Researcher: An arginine stands out among the small alanines and threonines of one helix in our target, a DUF2795 domain-containing protein from an Armatimonadota bacterium.

Target sequence: MAAYVGTRTTAQLAAYLEDIIFPCSRKELLRCAEDNEAPDAILDAIEDLPERRYSNLADILTSLARLTGVAGHAR

Starting 88-residue minibinder: SREERSPIIEFLEMLYEMVQNANEEELKDAIIILKIFLRHQRESFSEEVYERLRSELEELSHSTDVDYIRERLLEIIKIMLDIVKAQQ

Structure prediction before any mutation:
């Protein structure tokens, strides 16, 4: 069952990733969040992102919002 | 460029739609998201605009008036969109 990811998780993700350098990969996002001691819920959200290069914070956050739409409707 | 869709514009449009229907908790989260977004996109804004947006977001973070927060956030997002679209 996919976890629900809402505005709170989006806000936390932005904060835990504020030190990220773009462009970046999903692995680099995980490293950044881990270094900032993000909780497992945040790390899980990052792990659900598509494996690709991300060019800016908005790129990450729009990808996350698309996942919450899919997860929220639970197919 | 001719194939690109700006993730920044897409994000701001999605946030605009979310804020229109957001409850109080979601509005508070949107303020946080926008504060961080503004810092990350500092280079997109003149010093004057950046400081005005930053200051207003800070004031909104202390407000308890849900309708006022929504109205101001929608205006802030619209301003950001206008600026970013002009830079395309």
């Amino acid at each position: 069952m996919a976890a629900y990811v809402g505005t709170r998780t989006t806000a936390q993700l932005a904060a835990y990733l504020e030190d990220i350098i773009f462009p970046c990969s999903r692995k680099e996002l995980l490293r950044c969040a881990e270094d900032n001691e993000a909780p497992d819920a945040i790390l899980d959200a990052i792990e659900d992102l598509p494996e690709r290069r991300y060019s800016n914070l908005a790129d990450i956050l729009t990808s996350l919002a698309r996942l919450t739409g899919v997860a929220g409707h639970a197919r | 460029s001719r194939e690109e869709r700006s993730p920044i514009i897409e994000f701001l449009e999605m946030l605009y739609e979310m804020v229109q229907n957001a409850n109080e908790e979601e509005l508070k989260d949107a303020i946080i998201i926008l504060k961080i977004f503004l810092r990350h996109q500092r280079e997109s804004f003149s010093e004057e605009v950046y400081e005005r947006l930053r200051s207003e977001l800070e004031e909104l973070s202390h407000s308890t008036d849900v309708d006022y927060i929504r109205e101001r956030l929608l205006e802030i997002i619209k301003i950001m969109l206008d600026i970013v679209k002009a830079q395309q």

Modeller: That is target R8, which forms a salt bridge with binder D29. The structures and verdicts here are computed, and none reflects a measured affinity. Mutations are always in the binder, and each mutant is compared with the incumbent, the best design so far.

Researcher: What about M18I with S63E? M18 rests on target T7, while S63 has no lasting contact.

Modeller: The pair is predicted to be helpful and becomes the incumbent. I18 meets target A3, E63 stays off the interface, and binder R39 gains a hydrogen bond to the backbone of target E18. That bond may contribute, but neither mutation can be credited alone.

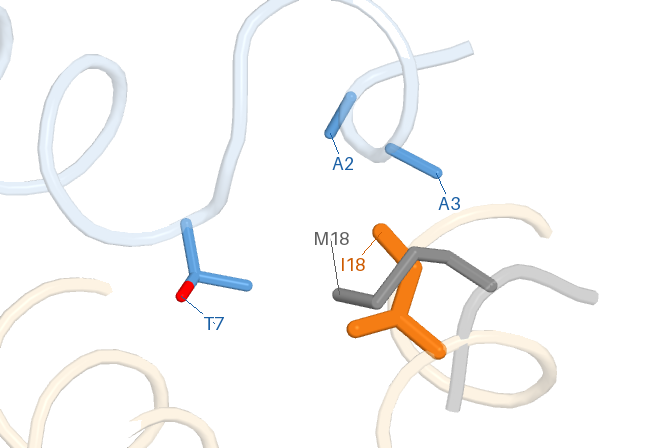
M18I near target A2, A3 and T7, with the old side chain gray, the new one orange and target residues blue. Each close-up shows one of several predicted models, with close polar atoms joined by dashes; the description keeps to bonds found in a majority of the models.

Researcher: Next, D29Y and I36L. Besides its salt bridge, D29 hydrogen-bonds to target T7 and the R8 backbone, and touches A11. I36 lies against target A14, A15 and E18.

Modeller: This is predicted to be very harmful. No reliable binding arrangement emerges. Tyrosine is bulky and uncharged, so it probably cannot replace aspartate beside the arginine.

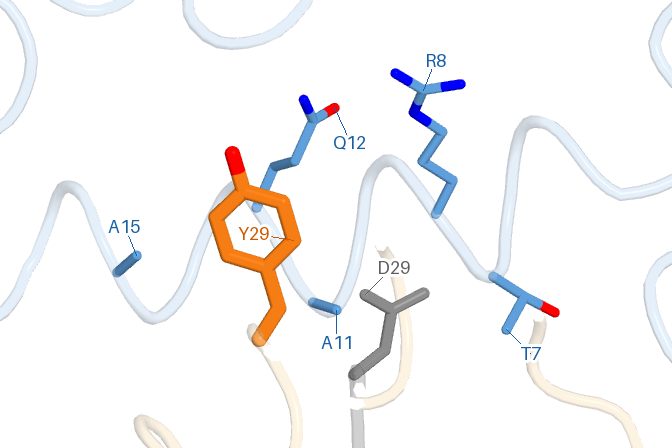
D29Y beside target T7, R8 and A11.

Researcher: And D29Y with I33N? I33 covers target T10 and A11.

Modeller: Again the prediction is strongly harmful, with the binder's placement uncertain. On top of removing the charge, this puts a polar amide against methyl groups that likely prefer a hydrocarbon partner.

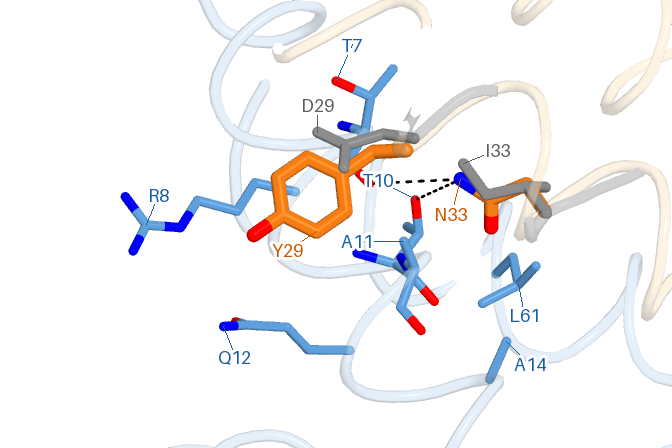
D29Y and I33N near target R8, T10 and A11.

Researcher: What of P7A and E26L? P7 touches target A58 and D59, and E26 touches target T7.

Modeller: They are predicted to be severely harmful. The complex has no dependable geometry to inspect. Alanine offers less surface and leucine removes a charge, but the cause is unresolved.

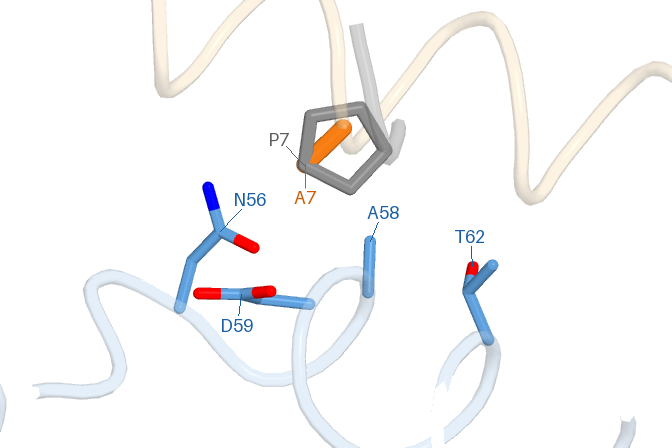
P7A near target A58 and D59.

Researcher: F37A with Q41E? F37 only grazes target L57 and A58, and Q41 grazes target N56.

Modeller: Light as those contacts are, the mutant is predicted to be very harmful. Neither new residue keeps a steady contact, and binder I8 and F11 lose target N56 and A58, respectively. The ring may support neighbouring side chains, though the added charge could also matter.

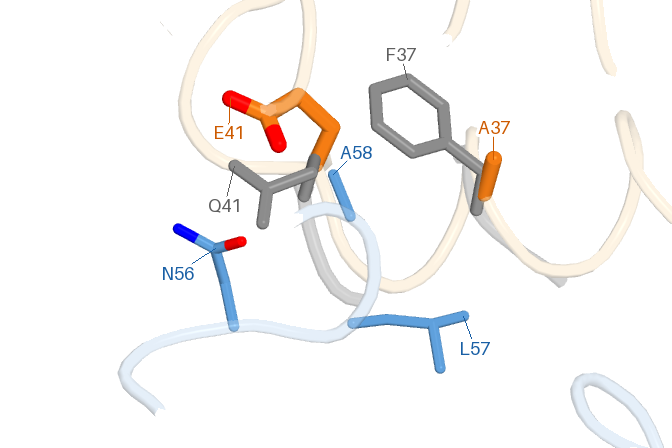
F37A and Q41E by target N56, L57 and A58.

Researcher: Take I36F and R39K. I36 sits on target A14, A15 and E18, while R39 binds E18 through a salt bridge and a backbone hydrogen bond.

Modeller: Predicted to be helpful, this becomes the incumbent. F36 touches target A14 and E18 and reaches L17, I20, F22 and L57, while K39 keeps both polar links. The binder shifts, with its first helix gaining target Y4 and T10 but loosening around A58, D59 and T62. The ring plausibly fills a hydrophobic patch that isoleucine could not span, although lysine's share is unknown.

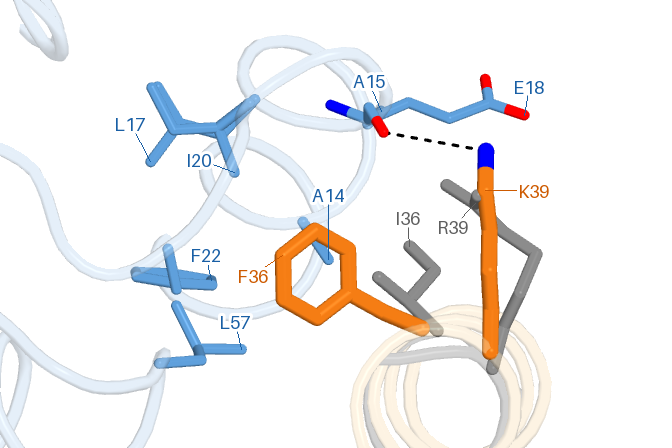
I36F and R39K among target A14, L17, E18, I20, F22 and L57.

Researcher: Then I33V and F36Y, altering the contact with target T10 and A11 and the ring on that patch?

Modeller: The combination is predicted to be harmful. V33 keeps its partners, but Y36 touches only target A14, A15 and E18, and the binder shifts. Burying a hydroxyl without a partner is costly, which may keep tyrosine out of the patch.

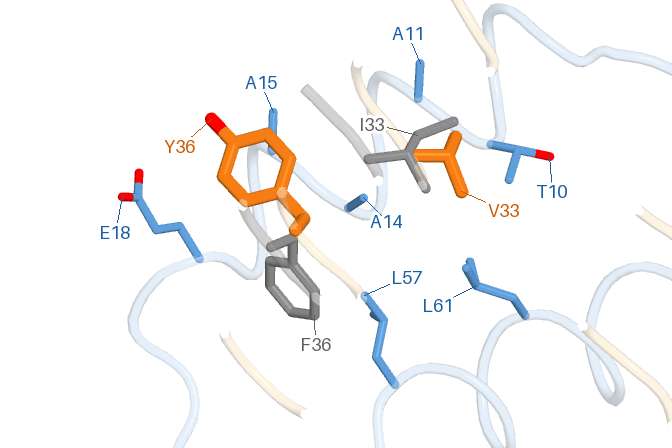
F36Y and I33V near target T10, A11, A14, A15 and E18.

Researcher: How about P7I with V84M? P7 now touches just target A58, and V84 makes no stable contact.

Modeller: These are predicted to be helpful, and the incumbent takes both. I7 still rests on target A58, M84 remains off the interface, and binder E4 gains target S55. Replacing proline could alter the start of the helix, but the contacts explain little.

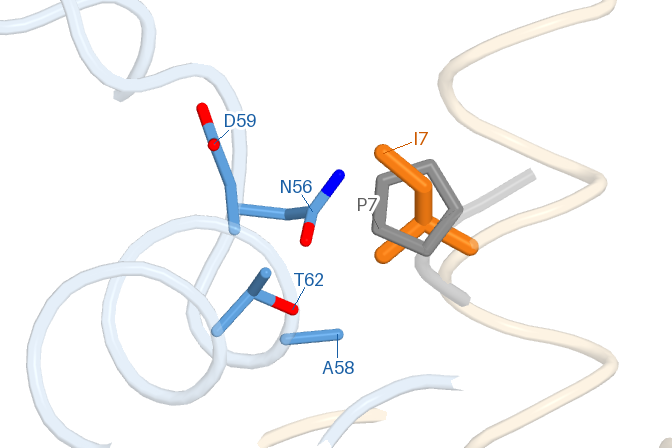
P7I near target N56, A58 and D59.

Researcher: F36V and Q87L? F36 spans the hydrophobic patch, whereas Q87 has no persistent target partner.

Modeller: That mutant is predicted to be harmful. V36 retains target A14, E18 and L57 but misses L17, I20 and F22, and L87 makes no steady contact. Binder F11 and M14 also lose target Y4. Valine seems too short for the patch.

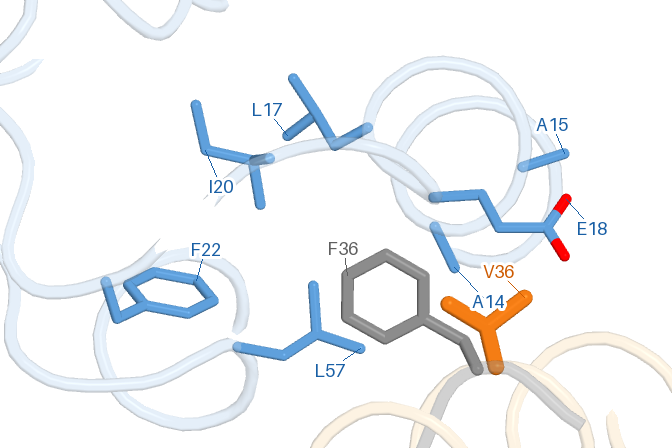
F36V facing target A14, L17, I20, F22 and L57.

Researcher: Suppose D29G accompanies F36H, changing the residue on target T7, R8 and A11 along with that ring.

Modeller: The prediction is markedly harmful. G29 has no salt bridge and only brushes target T7 and A11. H36 lies on target A14 and A15 and hydrogen-bonds to E18, leaving the larger hydrophobic residues. One new polar bond apparently cannot repay both losses.

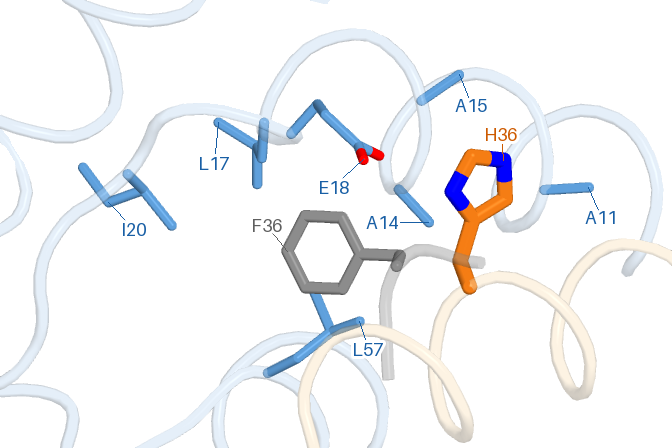
F36H near target A14, A15 and E18.

Researcher: E4T with I33A? E4 touches target S55, and I33 covers target T10 and A11.

Modeller: Together they are predicted to be highly harmful. No trustworthy bound position appears. Alanine may leave a gap in the middle of the interface, though threonine's effect cannot be separated.

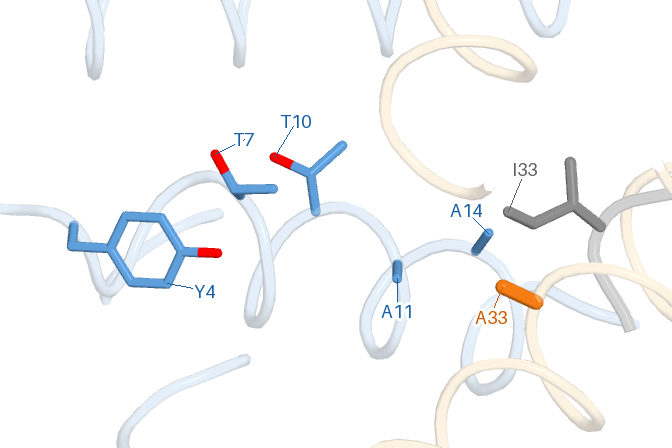
I33A opposite target T10 and A11.

Researcher: What about F36Y with H40Y? Next to the patch under F36, H40 touches target E18, I20 and F22 and hydrogen-bonds to the E18 and I20 backbone.

Modeller: This pairing is predicted to be very harmful. The binder shifts, and Y36 holds only target A14 and A15. Y40 still touches target I20 and F22, but bonds to the L17 and D19 backbone instead. Tyrosine again misses the patch, and the longer side chain at 40 may fit the loop poorly.

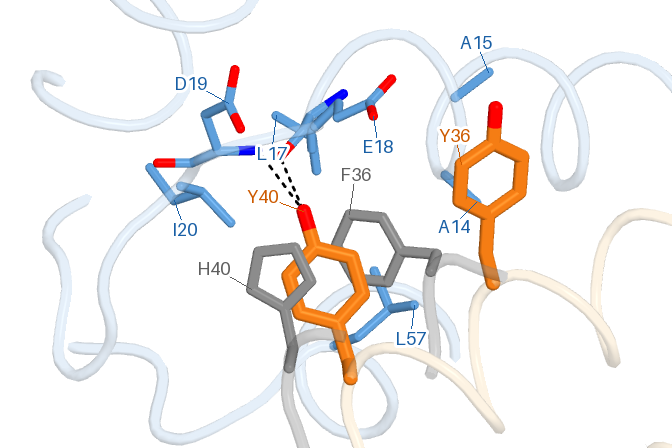
H40Y and F36Y near target A14, L17, D19 and I20.

Researcher: Consider E4W and I8K. E4 lies against target S55, and I8 against target N56.

Modeller: A strongly harmful result is predicted. W4 merely skims target N56, while K8 keeps that contact. Binder F11 loses target Y4 and binder F37 loses target L57, so the disturbance seems to spread, though the contacts hardly explain its size.

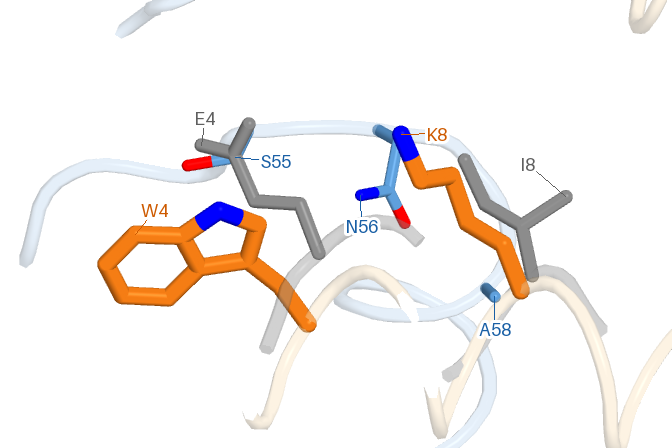
I8K and E4W near target S55, N56 and A58.

Researcher: M14R with H40Q? M14 leans on target Y4, and H40 grips the loop from target E18 to F22.

Modeller: They are predicted to be harmful. R14 leaves target Y4 and just brushes M1 and A3. Q40 keeps target F22 and the I20 backbone bond, but both it and binder K39 lose their bonds to the target E18 backbone. Histidine probably fits the loop better, and methionine the aromatic ring.

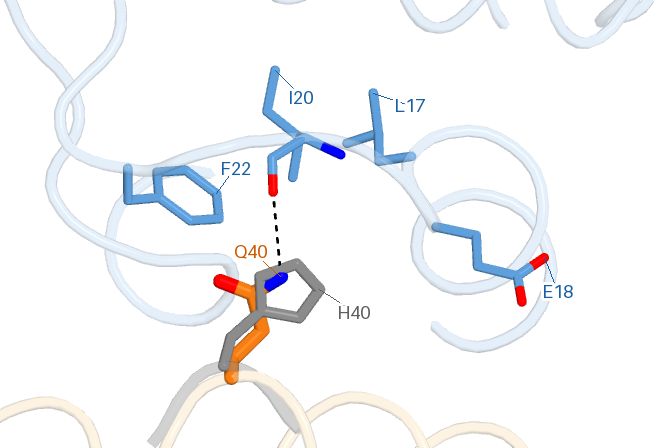
H40Q beside target E18, I20 and F22.

Researcher: And E25R with F37L? E25 grazes target R8, and F37 now rests on target L57 and A58.

Modeller: This mutant, too, is predicted to be harmful. R25 has no steady contact, L37 keeps only target L57, and binder F11 loses target Y4 and T10. Reduced coverage could be responsible, as could a positive charge near target R8.

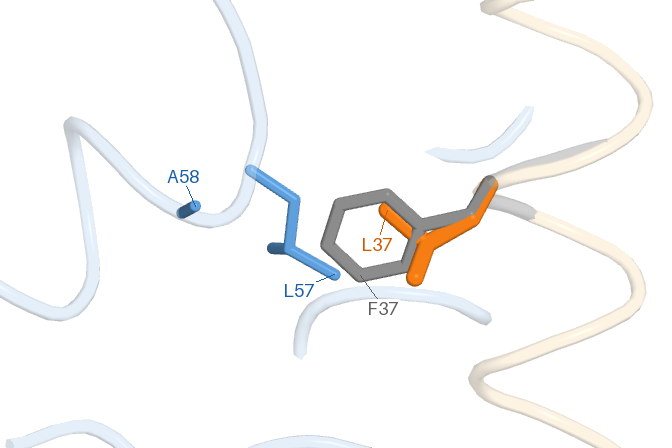
F37L against target L57 and A58.

Researcher: What happens with I7Y and I8E? Those isoleucines touch target A58 and N56, respectively.

Modeller: The change is predicted to be harmful. E8 hydrogen-bonds to target N56, and binder E4 to target S55, but Y7 scarcely meets target A58 and D59. Binder F11 and F37 lose target Y4 and L57. Exposed hydrogen bonds compete with water, so they may not compensate for lost packing.

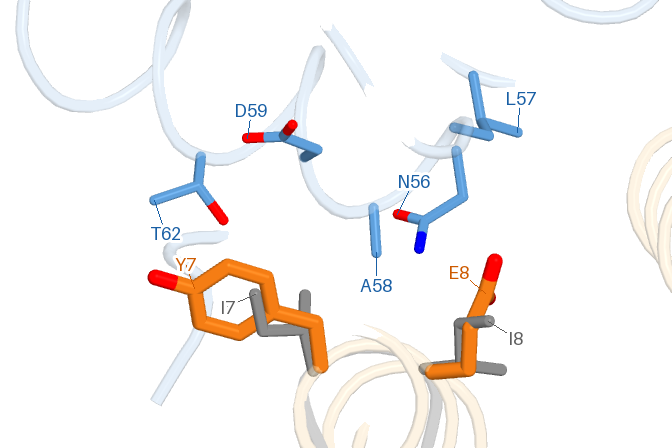
I7Y and I8E near target N56, A58 and D59.

Researcher: D29N with I32L? D29 pairs with target R8, and both residues touch target A11.

Modeller: Conservative as they look, they are predicted to be very harmful. Both keep target A11, and N29 hydrogen-bonds to target T7, but R8 is lost. Asparagine has aspartate's shape without its charge, which points to the salt bridge, although I32L is never tested alone.

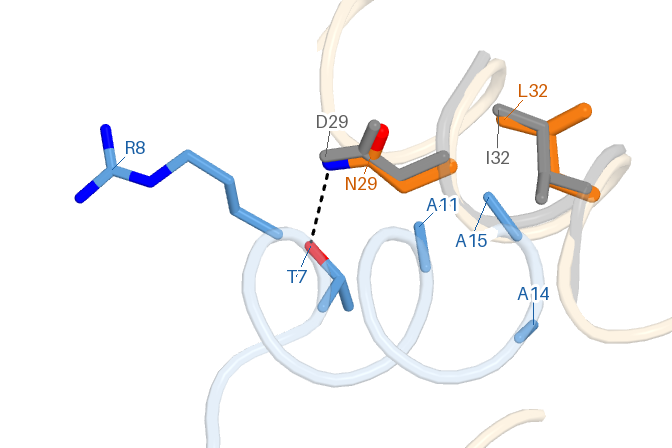
D29N and I32L near target T7, R8 and A11.

Researcher: Which design is best overall, and what does this target want?

Modeller: The best carries M18I, S63E, I36F, R39K, P7I and V84M. It is predicted to be far better than the start, with a confidently modelled interface.

Final sequence: SREERSIIIEFLEMLYEIVQNANEEELKDAIIILKFFLKHQRESFSEEVYERLRSELEELSHETDVDYIRERLLEIIKIMLDIMKAQQ

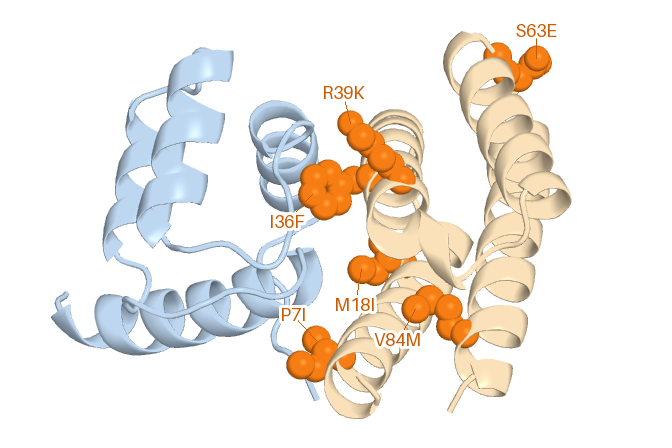
The final complex, with the target pale blue, the binder pale orange and side chains that differ from the start as orange spheres.

Modeller: The mutations come in pairs, so individual preferences are inferences. On the binder's second helix, the predictions favor aspartate at 29 against target R8, isoleucine at 33 over target T10 and A11, and phenylalanine at 36 on target L17, I20, F22 and L57. They also favor phenylalanine at 37 on target L57 and A58, with lysine at 39 and histidine at 40 bonding to the loop backbone. On the first helix, hydrophobic residues at 7, 8, 11, 14 and 18 cover target A58, N56, L61 and Y4. The predictions argue against removing the charge at 29, shrinking 33 or 37, putting a small or polar side chain at 36, and trading hydrophobic packing for exposed hydrogen bonds.